Student: This site on bacterial Cas2, a CRISPR-associated endoribonuclease, combines a greasy sheet, a strand edge with open hydrogen-bonding groups, and a charged rim. How can one minibinder suit all three?

The target is: MRFSYLVCYDICDDKRLRKVFQTMRGYGDHLQFSIFECQLTGRDLARCRADLAAIINHKEDQVLFVNLGPAEGRGDRVITALGKPYTAVDSPCIIV

The 87-residue starting binder is: MEVRLERQRDANGNTIFVLEYRDDDGRQLNLAGEIFNVGGEASSDAALFLRMLRAVVERVIARRFGLTSEELREILRVIDEELARLQ

Here is the predicted structure of the unmutated complex.
């Protein structure tokens, strides 16, 4: 199954930044700044994380992966409460 | 309008944030983001992660999902509250 991701990064070194950018060009489309939109399987995601881990400085660089939901169903701001695993994210009090 | 931001760990020990927004009409936006977990530790920089998430919401997600100004303001407020707890 393929999911849409936003991949956002803050890389402190110019050489690593260029390498991250080049790497991300292989996974998805550049939107703006240091943000890519990718359509990734679980295997694609694992590979992407491994590739970035080999480049980044673990102490000062950050990468954010934002899961936007299944690629085939995305583009709608509504994930209905009926179809969403409302009970699956439910500890007894989702709304605090 | 209901907004929740929750910090969790997935099965692999990675820190994720789940931002859930639901309005009175049943519309919702669910976001799950993870701090890149290198070395197997929980994120040591949750505040930096939330700042990145905040920027992405404000600059990209609001436009992509058509958030109203009120919706955006409430989501950013919830993120800012969590940032305040971490500092």
């Amino acid at each position: 199954m393929r999911f849409s991701y936003l991949v956002c990064y803050d890389i402190c070194d110019d050489k690593r930044l260029r390498k991250v950018f080049q790497t991300m060009r292989g996974y998805g489309d550049h939107l703006q700044f240091s943000i890519f939109e990718c359509q990734l399987t679980g295997r694609d995601l694992a590979r992407c994380r491994a590739d970035l881990a080999a480049i980044i400085n673990h102490k000062e660089d950050q990468v954010l992966f934002v899961n936007l939901g299944p690629a085939e169903g995305r583009g709608d701001r509504v994930i209905t409460a009926l179809g969403k695993p409302y009970t699956a994210v439910d500890s007894p009090c989702i709304i605090v | 309008m209901e907004v929740r931001l929750e910090r969790q760990r997935d099965a692999n020990g990675n820190t994720i944030f789940v931002l859930e927004y639901r309005d009175d009409d049943g519309r919702q936006l669910n976001l799950a983001g993870e701090i890149f977990n290198v070395g197997g530790e929980a994120s040591s920089d949750a505040a930096l992660f939330l700042r990145m998430l905040r920027a992405v919401v404000e600059r990209v997600i609001a436009r992509r999902f058509g958030l109203t100004s009120e919706e955006l303001r409430e989501i950013l407020r919830v993120i800012d509250e969590e940032l305040a707890r971490l500092q």

Tutor: Nothing here has been made or assayed, so structures and binding effects alike are predictions. The binder's third strand and the following loop pair with the target's edge, through backbone hydrogen bonds from Ala32, Glu34 and Phe36 to target Asn67, Phe65 and Val63. Its first helix covers target Leu6, Cys8 and Leu64. Each mutant is compared with the parent, the best design so far.

Student: What does F36L do?

Tutor: The binder's loop residue Phe36 sits among target Arg49, Leu52, Ala53, Ile56, Val63 and Phe65. The mutant is predicted to bind about as well, so the parent stays. Leucine loses Ala53 but keeps the rest, including the backbone bond, which suggests this pocket needs no aromatic ring.

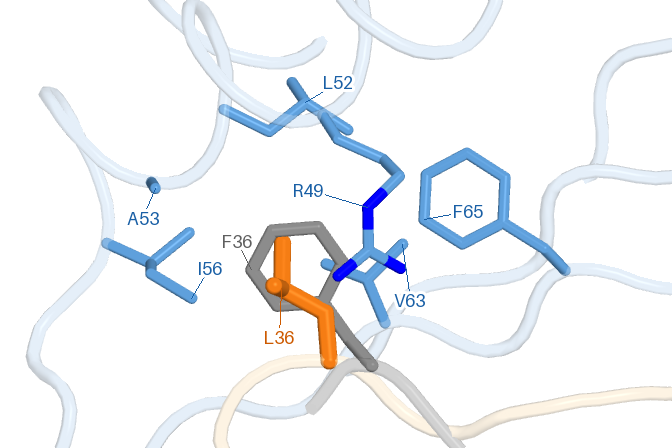
F36L, with the old side chain gray, the new one orange, and target Arg49, Leu52, Ala53, Ile56, Val63 and Phe65 blue. Each close-up shows one of several predicted models, with close polar atoms joined by dashes; the text follows the consensus of the predictions, so the two can differ.

Student: And G33A+I35M, in the third strand?

Tutor: Binder Gly33 grazes target Leu64, Phe65 and Val66, while binder Ile35 skims Gln62 and Val63. This pair is predicted to bind better and becomes the parent. The binder resettles, with Ala33 against target Val66 and Met35 against Gln62 and Val63. Either mutation may help by filling space beside the paired strands.

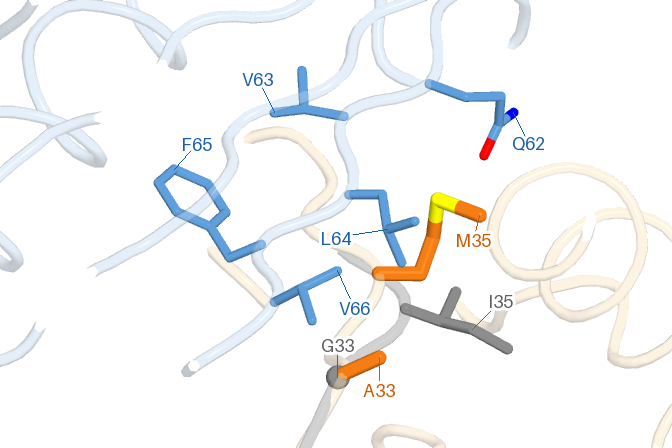
G33A+I35M beside target Gln62 through Val66, with the old binder overlaid on the new pose.

Student: What about D23M+F65G?

Tutor: Binder Asp23, in the second strand, has no lasting target contact; binder Phe65, in the first helix, rests on target Leu68. By the model, this mutant is far less likely to bind. No reliable arrangement emerges, so new contacts are unknown. Glycine removes a nonpolar surface and may loosen the helix, though D23M could also contribute.

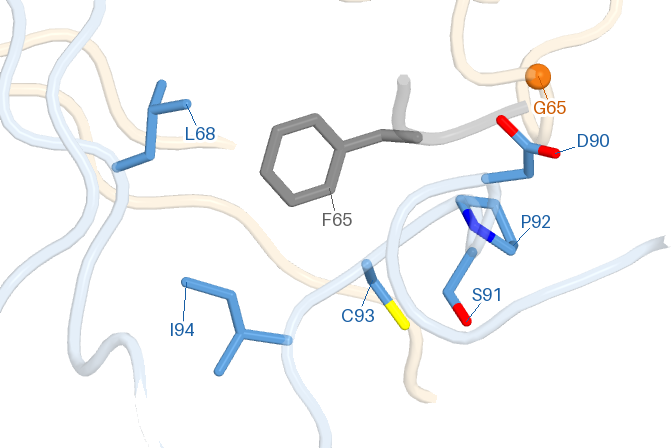
F65G overlaid on the earlier pose, with target Leu68 and Asp90 through Ile94.

Student: How does L48V+I61S fare?

Tutor: In the binder's first helix, Leu48 meets target Gln62, and Ile61 lies across target Leu6 and Leu68. The mutant is predicted to bind more weakly. Val48 still reaches Gln62, but Ser61 has no steady partner. Uncovering those target leucines seems the likelier cost.

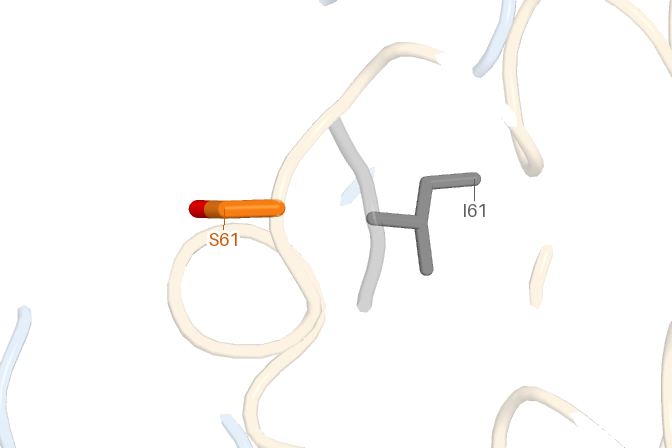
I61S, with the old binder overlaid on the new pose and no target residue near enough to draw.

Student: What happens with F36L+L53F?

Tutor: Binder Phe36 occupies its pocket by target Arg49 and Val63, while Leu53, in the helix, only brushes target Leu64 and Val66. This combination is predicted to bind more tightly, and both mutations carry forward. Phe53 presses on Val66, Leu36 holds the pocket, and binder Asn37 gains a hydrogen bond to target His58. Since F36L alone makes little difference in the starting binder, the ring at 53 is probably responsible.

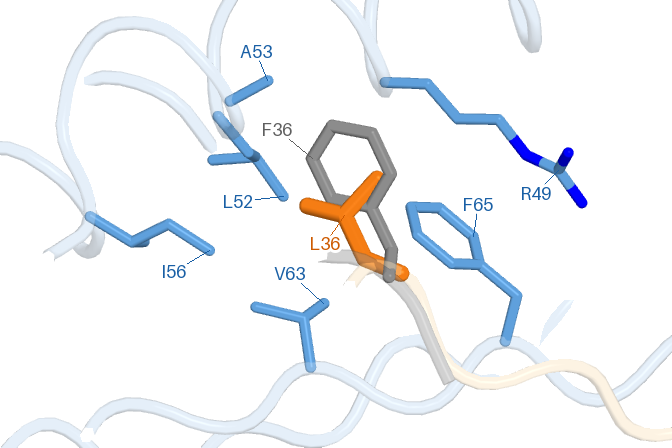
F36L amid target Arg49, Leu52, Ala53, Ile56, Val63 and Phe65.

Student: And R27E+M52W?

Tutor: Binder Arg27, in the third strand, hardly reaches target Ile94; helix residue Met52 covers target Gln62 and Leu64. The pair is predicted to bind worse. Yet Glu27 forms a salt bridge with target Arg77, and Trp52 adds target Cys8, Tyr9, Asp10 and Val63. Binder Met35 and Leu48 lose contacts, so the bulky indole may displace its neighbors.

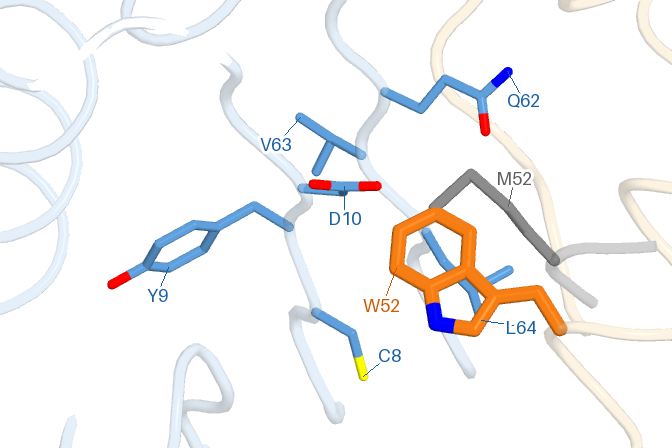
M52W with target Cys8, Tyr9, Asp10, Gln62, Val63 and Leu64.

Student: What does L48T do?

Tutor: Binder Leu48 leans on target Gln62. Predicted binding is essentially unchanged, and the parent stays. Threonine touches the same glutamine, a polar partner that apparently needs no large greasy neighbor.

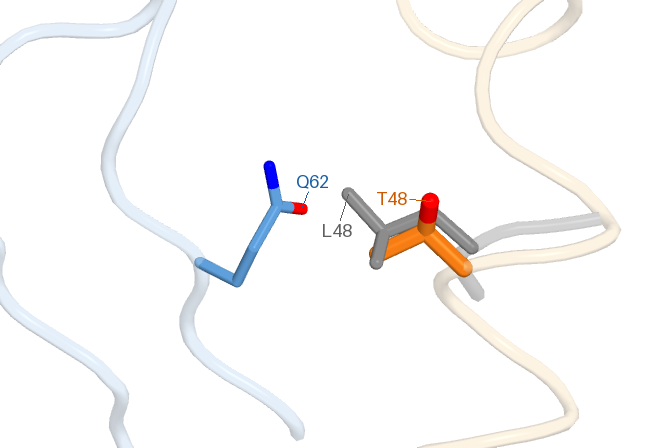
L48T beside target Gln62.

Student: How about R27Q+L31N?

Tutor: Along the binder's third strand, Arg27 grazes target Ile94 and Leu31 sits against target Leu68. The model makes this mutant much less likely to bind, and cannot place it with confidence. A polar amide at 31 plausibly suits Leu68 poorly, although R27Q may share the blame.

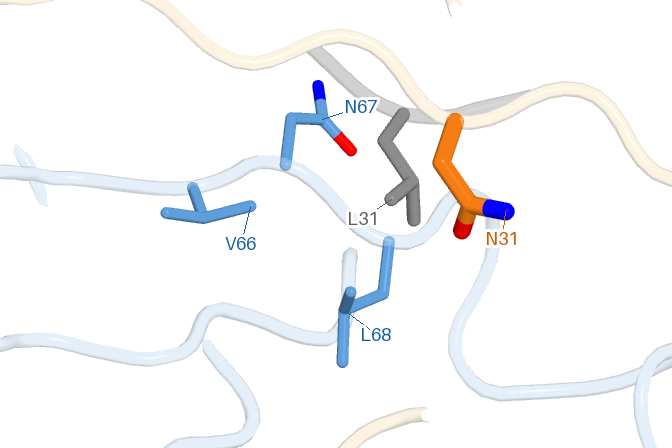
L31N with target Val66, Asn67 and Leu68.

Student: And A33L+N37D?

Tutor: Binder Ala33 now lightly touches target Leu64, Phe65 and Val66, and loop residue Asn37 hydrogen-bonds to target His58. This mutant is predicted to bind more weakly. Leu33 engages Leu64, but Asp37 lets go of His58, and binder Met35 loses target Val63 and Leu64. Crowding at 33 or the altered loop could be the cause.

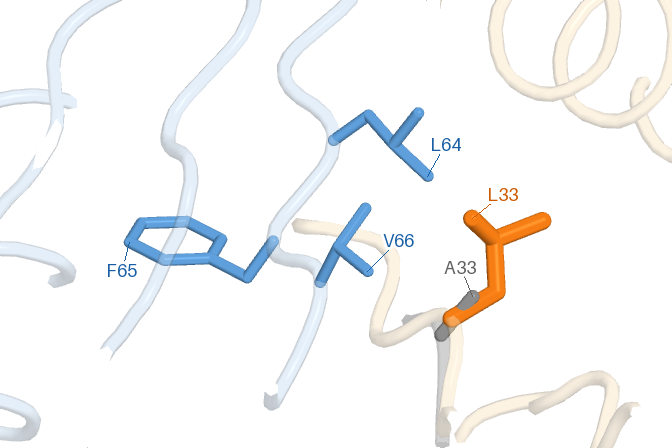
A33L next to target Leu64, Phe65 and Val66.

Student: What comes of Y21L+F53Y?

Tutor: Binder Tyr21, in the second strand, has no stable target partner, whereas Phe53 contacts target Val66. The resulting binder is predicted to bind worse. Tyr53 keeps Val66 and Leu21 stays off the target, so these contacts explain little. The added hydroxyl may be costly to bury, or the binder's fold may miss Tyr21.

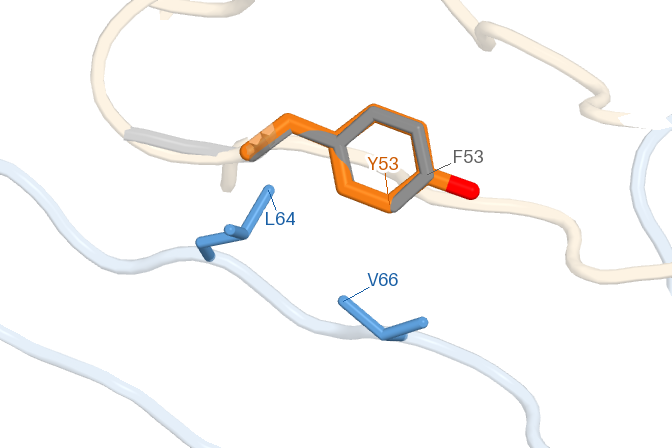
F53Y near target Leu64 and Val66, with the old binder overlaid on the new pose.

Student: What about R27L+L29V?

Tutor: These third-strand binder residues make glancing contacts, Arg27 with target Ile94 and Leu29 with target Val78. The mutant is predicted to bind far worse. Leu27 now skims Val78, and Val29 skims target Arg77 and Ile79. The binder shifts and its Met35 loses target Leu64, but the contacts do not account for so large a drop.

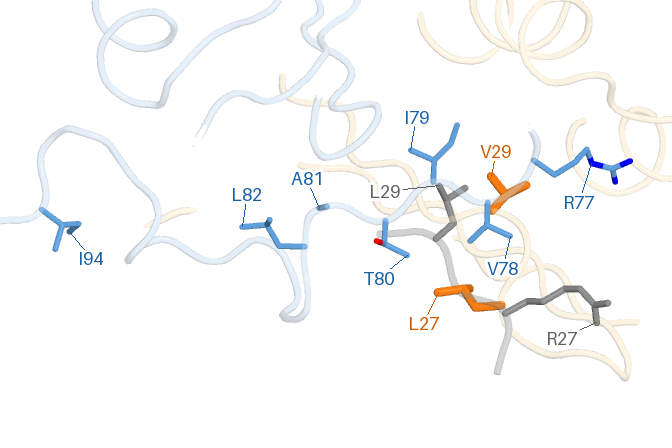
R27L+L29V with target Arg77 through Leu82, and Ile94.

Student: And E34L+F65V?

Tutor: Binder Glu34, in the paired strand, forms a salt bridge with target Arg49, and binder Phe65 covers target Leu68. Binding is far less likely, by the model. Leu34 keeps the backbone bond and touches target Arg49 and Phe65, but cannot pair charges. Val65 has no steady target contact. Both losses could matter.

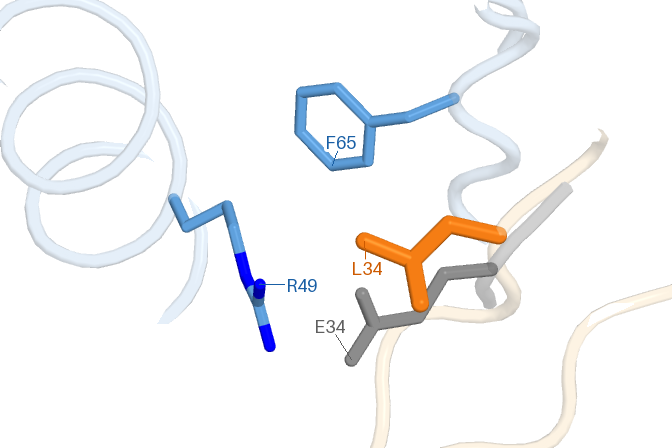
E34L beside target Arg49 and Phe65.

Student: How does V60I fare?

Tutor: Val60, in the binder's first helix, rests against target Leu6. With isoleucine, the design is predicted to bind more weakly. Ile60 keeps Leu6 and adds target Gln32 and Ile35, while binder Asn37 leaves target His58. The extra methylene may nudge the binder into a poorer fit despite touching more residues.

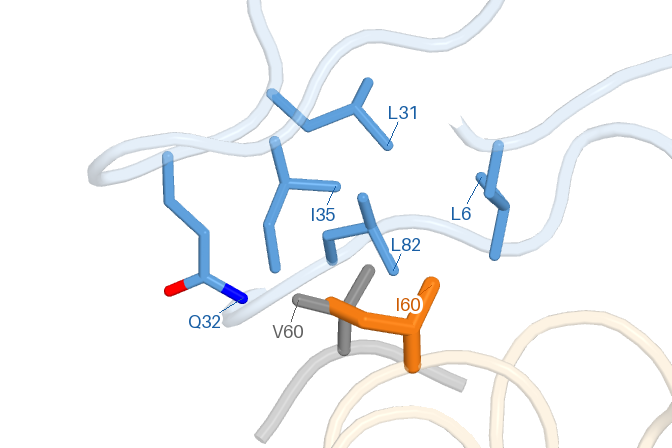
V60I among target Leu6, Leu31, Gln32, Ile35 and Leu82.

Student: What happens with L36Y+M52E?

Tutor: Binder Leu36 nestles among target Arg49, Leu52, Ile56 and Val63, and binder Met52 lies over Gln62 and Leu64. This one is predicted to bind much more weakly. Tyr36 still occupies the pocket, but Glu52 scarcely reaches methionine's partners. A charge beside target Leu64 is a likely penalty, though the tyrosine may add to it.

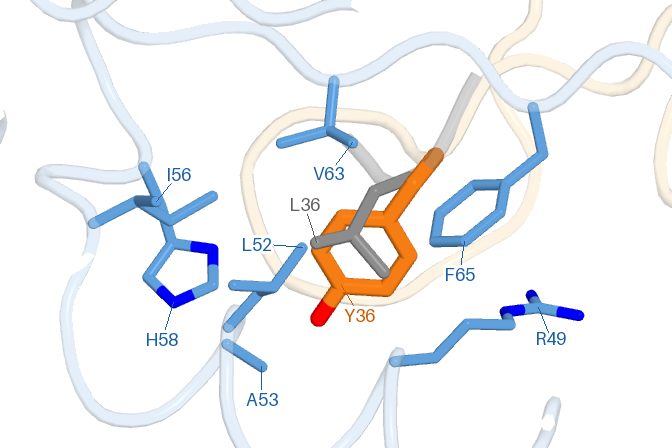
L36Y with target Arg49, Leu52, Ala53, Ile56, His58, Val63 and Phe65.

Student: And F65I?

Tutor: The ring of binder Phe65 lies on target Leu68. The mutant is predicted to bind worse. Ile65 loses Leu68 and only brushes target Arg77, while binder Val60 comes off target Leu6. This mutation stands alone, so it suggests that greasiness is insufficient here without the ring's reach or shape.

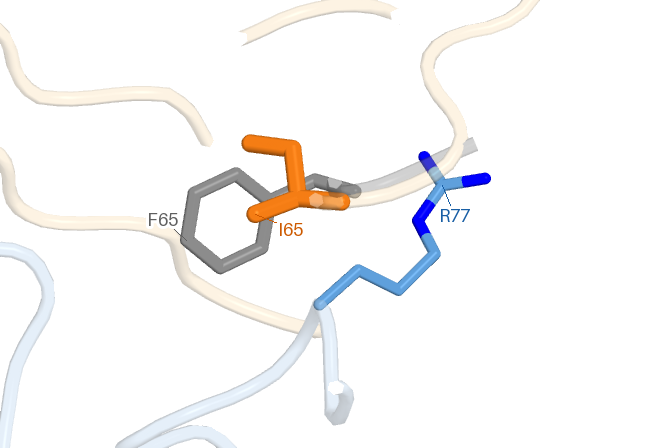
F65I near target Arg77, with the old binder overlaid on the new pose.

Student: What does A32V+T68M do?

Tutor: Binder Ala32 bonds through its backbone to target Asn67; binder Thr68, in a loop, has no regular partner. The mutant is about as likely to bind, by the model, and is not kept. Val32 retains the bond, which does not involve its side chain, and Met68 finds no steady contact.

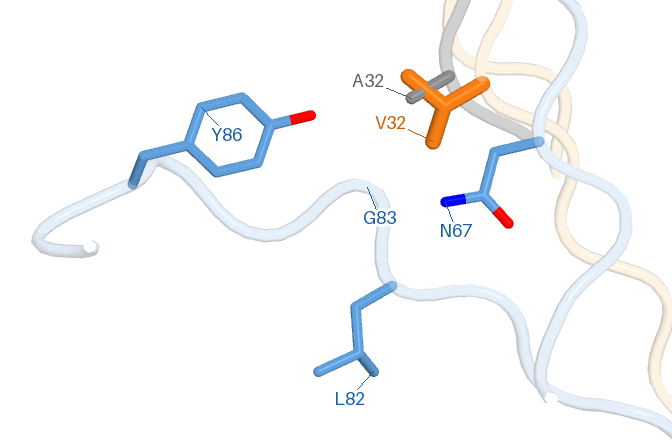
A32V with target Asn67, Leu82, Gly83 and Tyr86.

Student: How about F49L?

Tutor: Binder Phe49, in the first helix, contacts target Leu64. The mutant is predicted to bind far better and becomes the parent. Leu49 meets the same leucine, while binder Val38 replaces Asn37 against target His58. That exchange also occurs in poorer mutants, so the contacts do not explain the gain. Perhaps the smaller side chain lets the helix seat more comfortably.

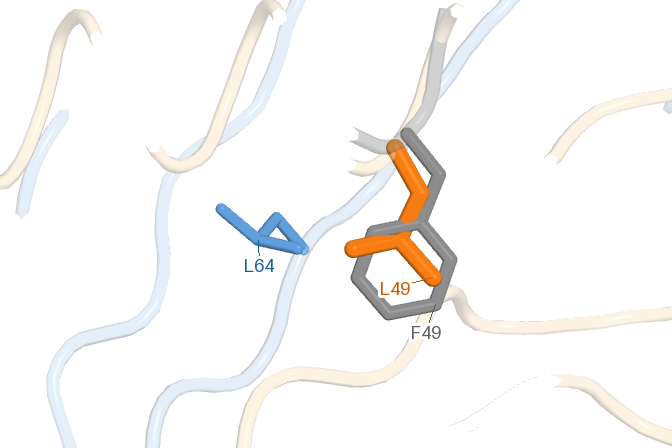
F49L beside target Leu64.

Student: And Q28E+L48T?

Tutor: Binder Gln28, in the third strand, grazes target Leu82, and Leu48 meets target Gln62. The pair is predicted to bind about equally well, leaving the parent in place. Glu28 skims target Ile79 and Thr48 keeps Gln62, suggesting some tolerance at both positions.

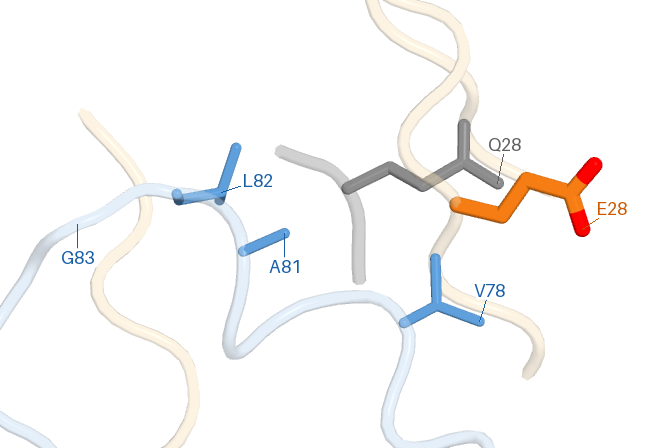
Q28E near target Val78, Ala81, Leu82 and Gly83.

Student: What about A33V+F65M?

Tutor: Binder Ala33 lies loosely by target Leu64, Phe65 and Val66, while the binder's own Phe65 covers target Leu68. The mutant is predicted to bind far more weakly. Val33 presses on Leu64 and Val66, but Met65 trades Leu68 for faint contact with target Arg77 and Ile79. Losing the ring probably hurts, and valine may crowd the paired strands.

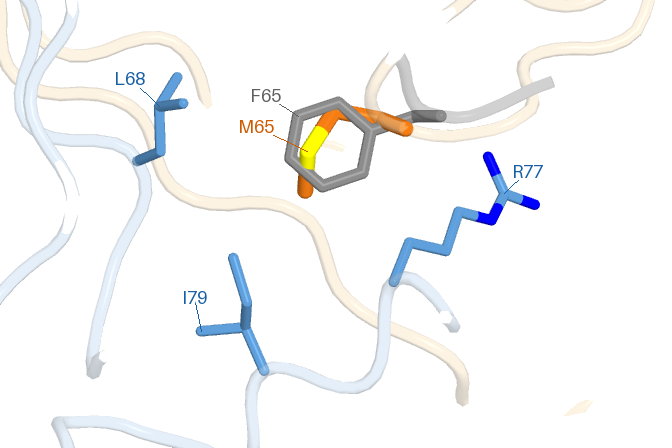
F65M with target Leu68, Arg77 and Ile79.

Student: Which design comes out best overall?

Tutor: The one carrying G33A+I35M+F36L+F49L+L53F, which has a confidently modelled interface and is predicted to bind far better than the start.

Its sequence is: MEVRLERQRDANGNTIFVLEYRDDDGRQLNLAAEMLNVGGEASSDAALLLRMFRAVVERVIARRFGLTSEELREILRVIDEELARLQ

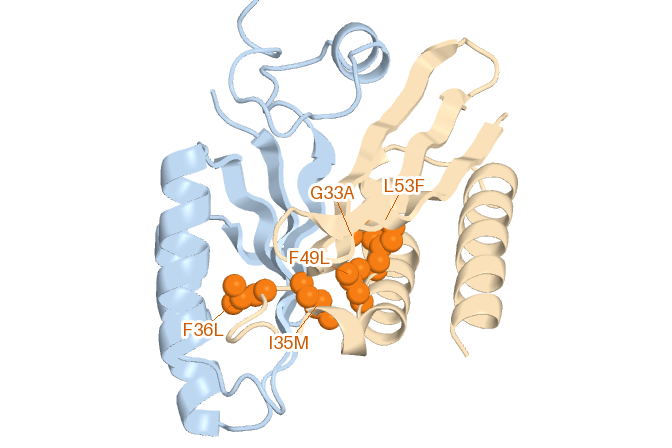
The whole final complex, with the target pale blue, the binder pale orange, and side chains that differ from the start as orange spheres.

Student: So what does this target want from a binder?

Tutor: The predictions favor a strand paired to the target's edge through the backbone of binder positions 32, 34 and 36, with Glu34 opposite target Arg49. Leucine or phenylalanine suits the pocket at 36, and a small alanine at 33 does well together with methionine at 35.

Across the sheet, they favor nonpolar side chains of the appropriate size: binder Leu49 and Met52 on target Leu64, Phe53 on target Val66, Val60 and Ile61 on target Leu6, and binder Leu31 and Phe65 on target Leu68. Binder position 48 also accepts threonine.

They argue against removing the ring at binder position 65 or enlarging Val60. Less certainly, since the evidence comes from paired mutations, they disfavor polar groups at 31, 52, 53 and 61, extra bulk at 33 and 52, and replacing Arg27 or Glu34.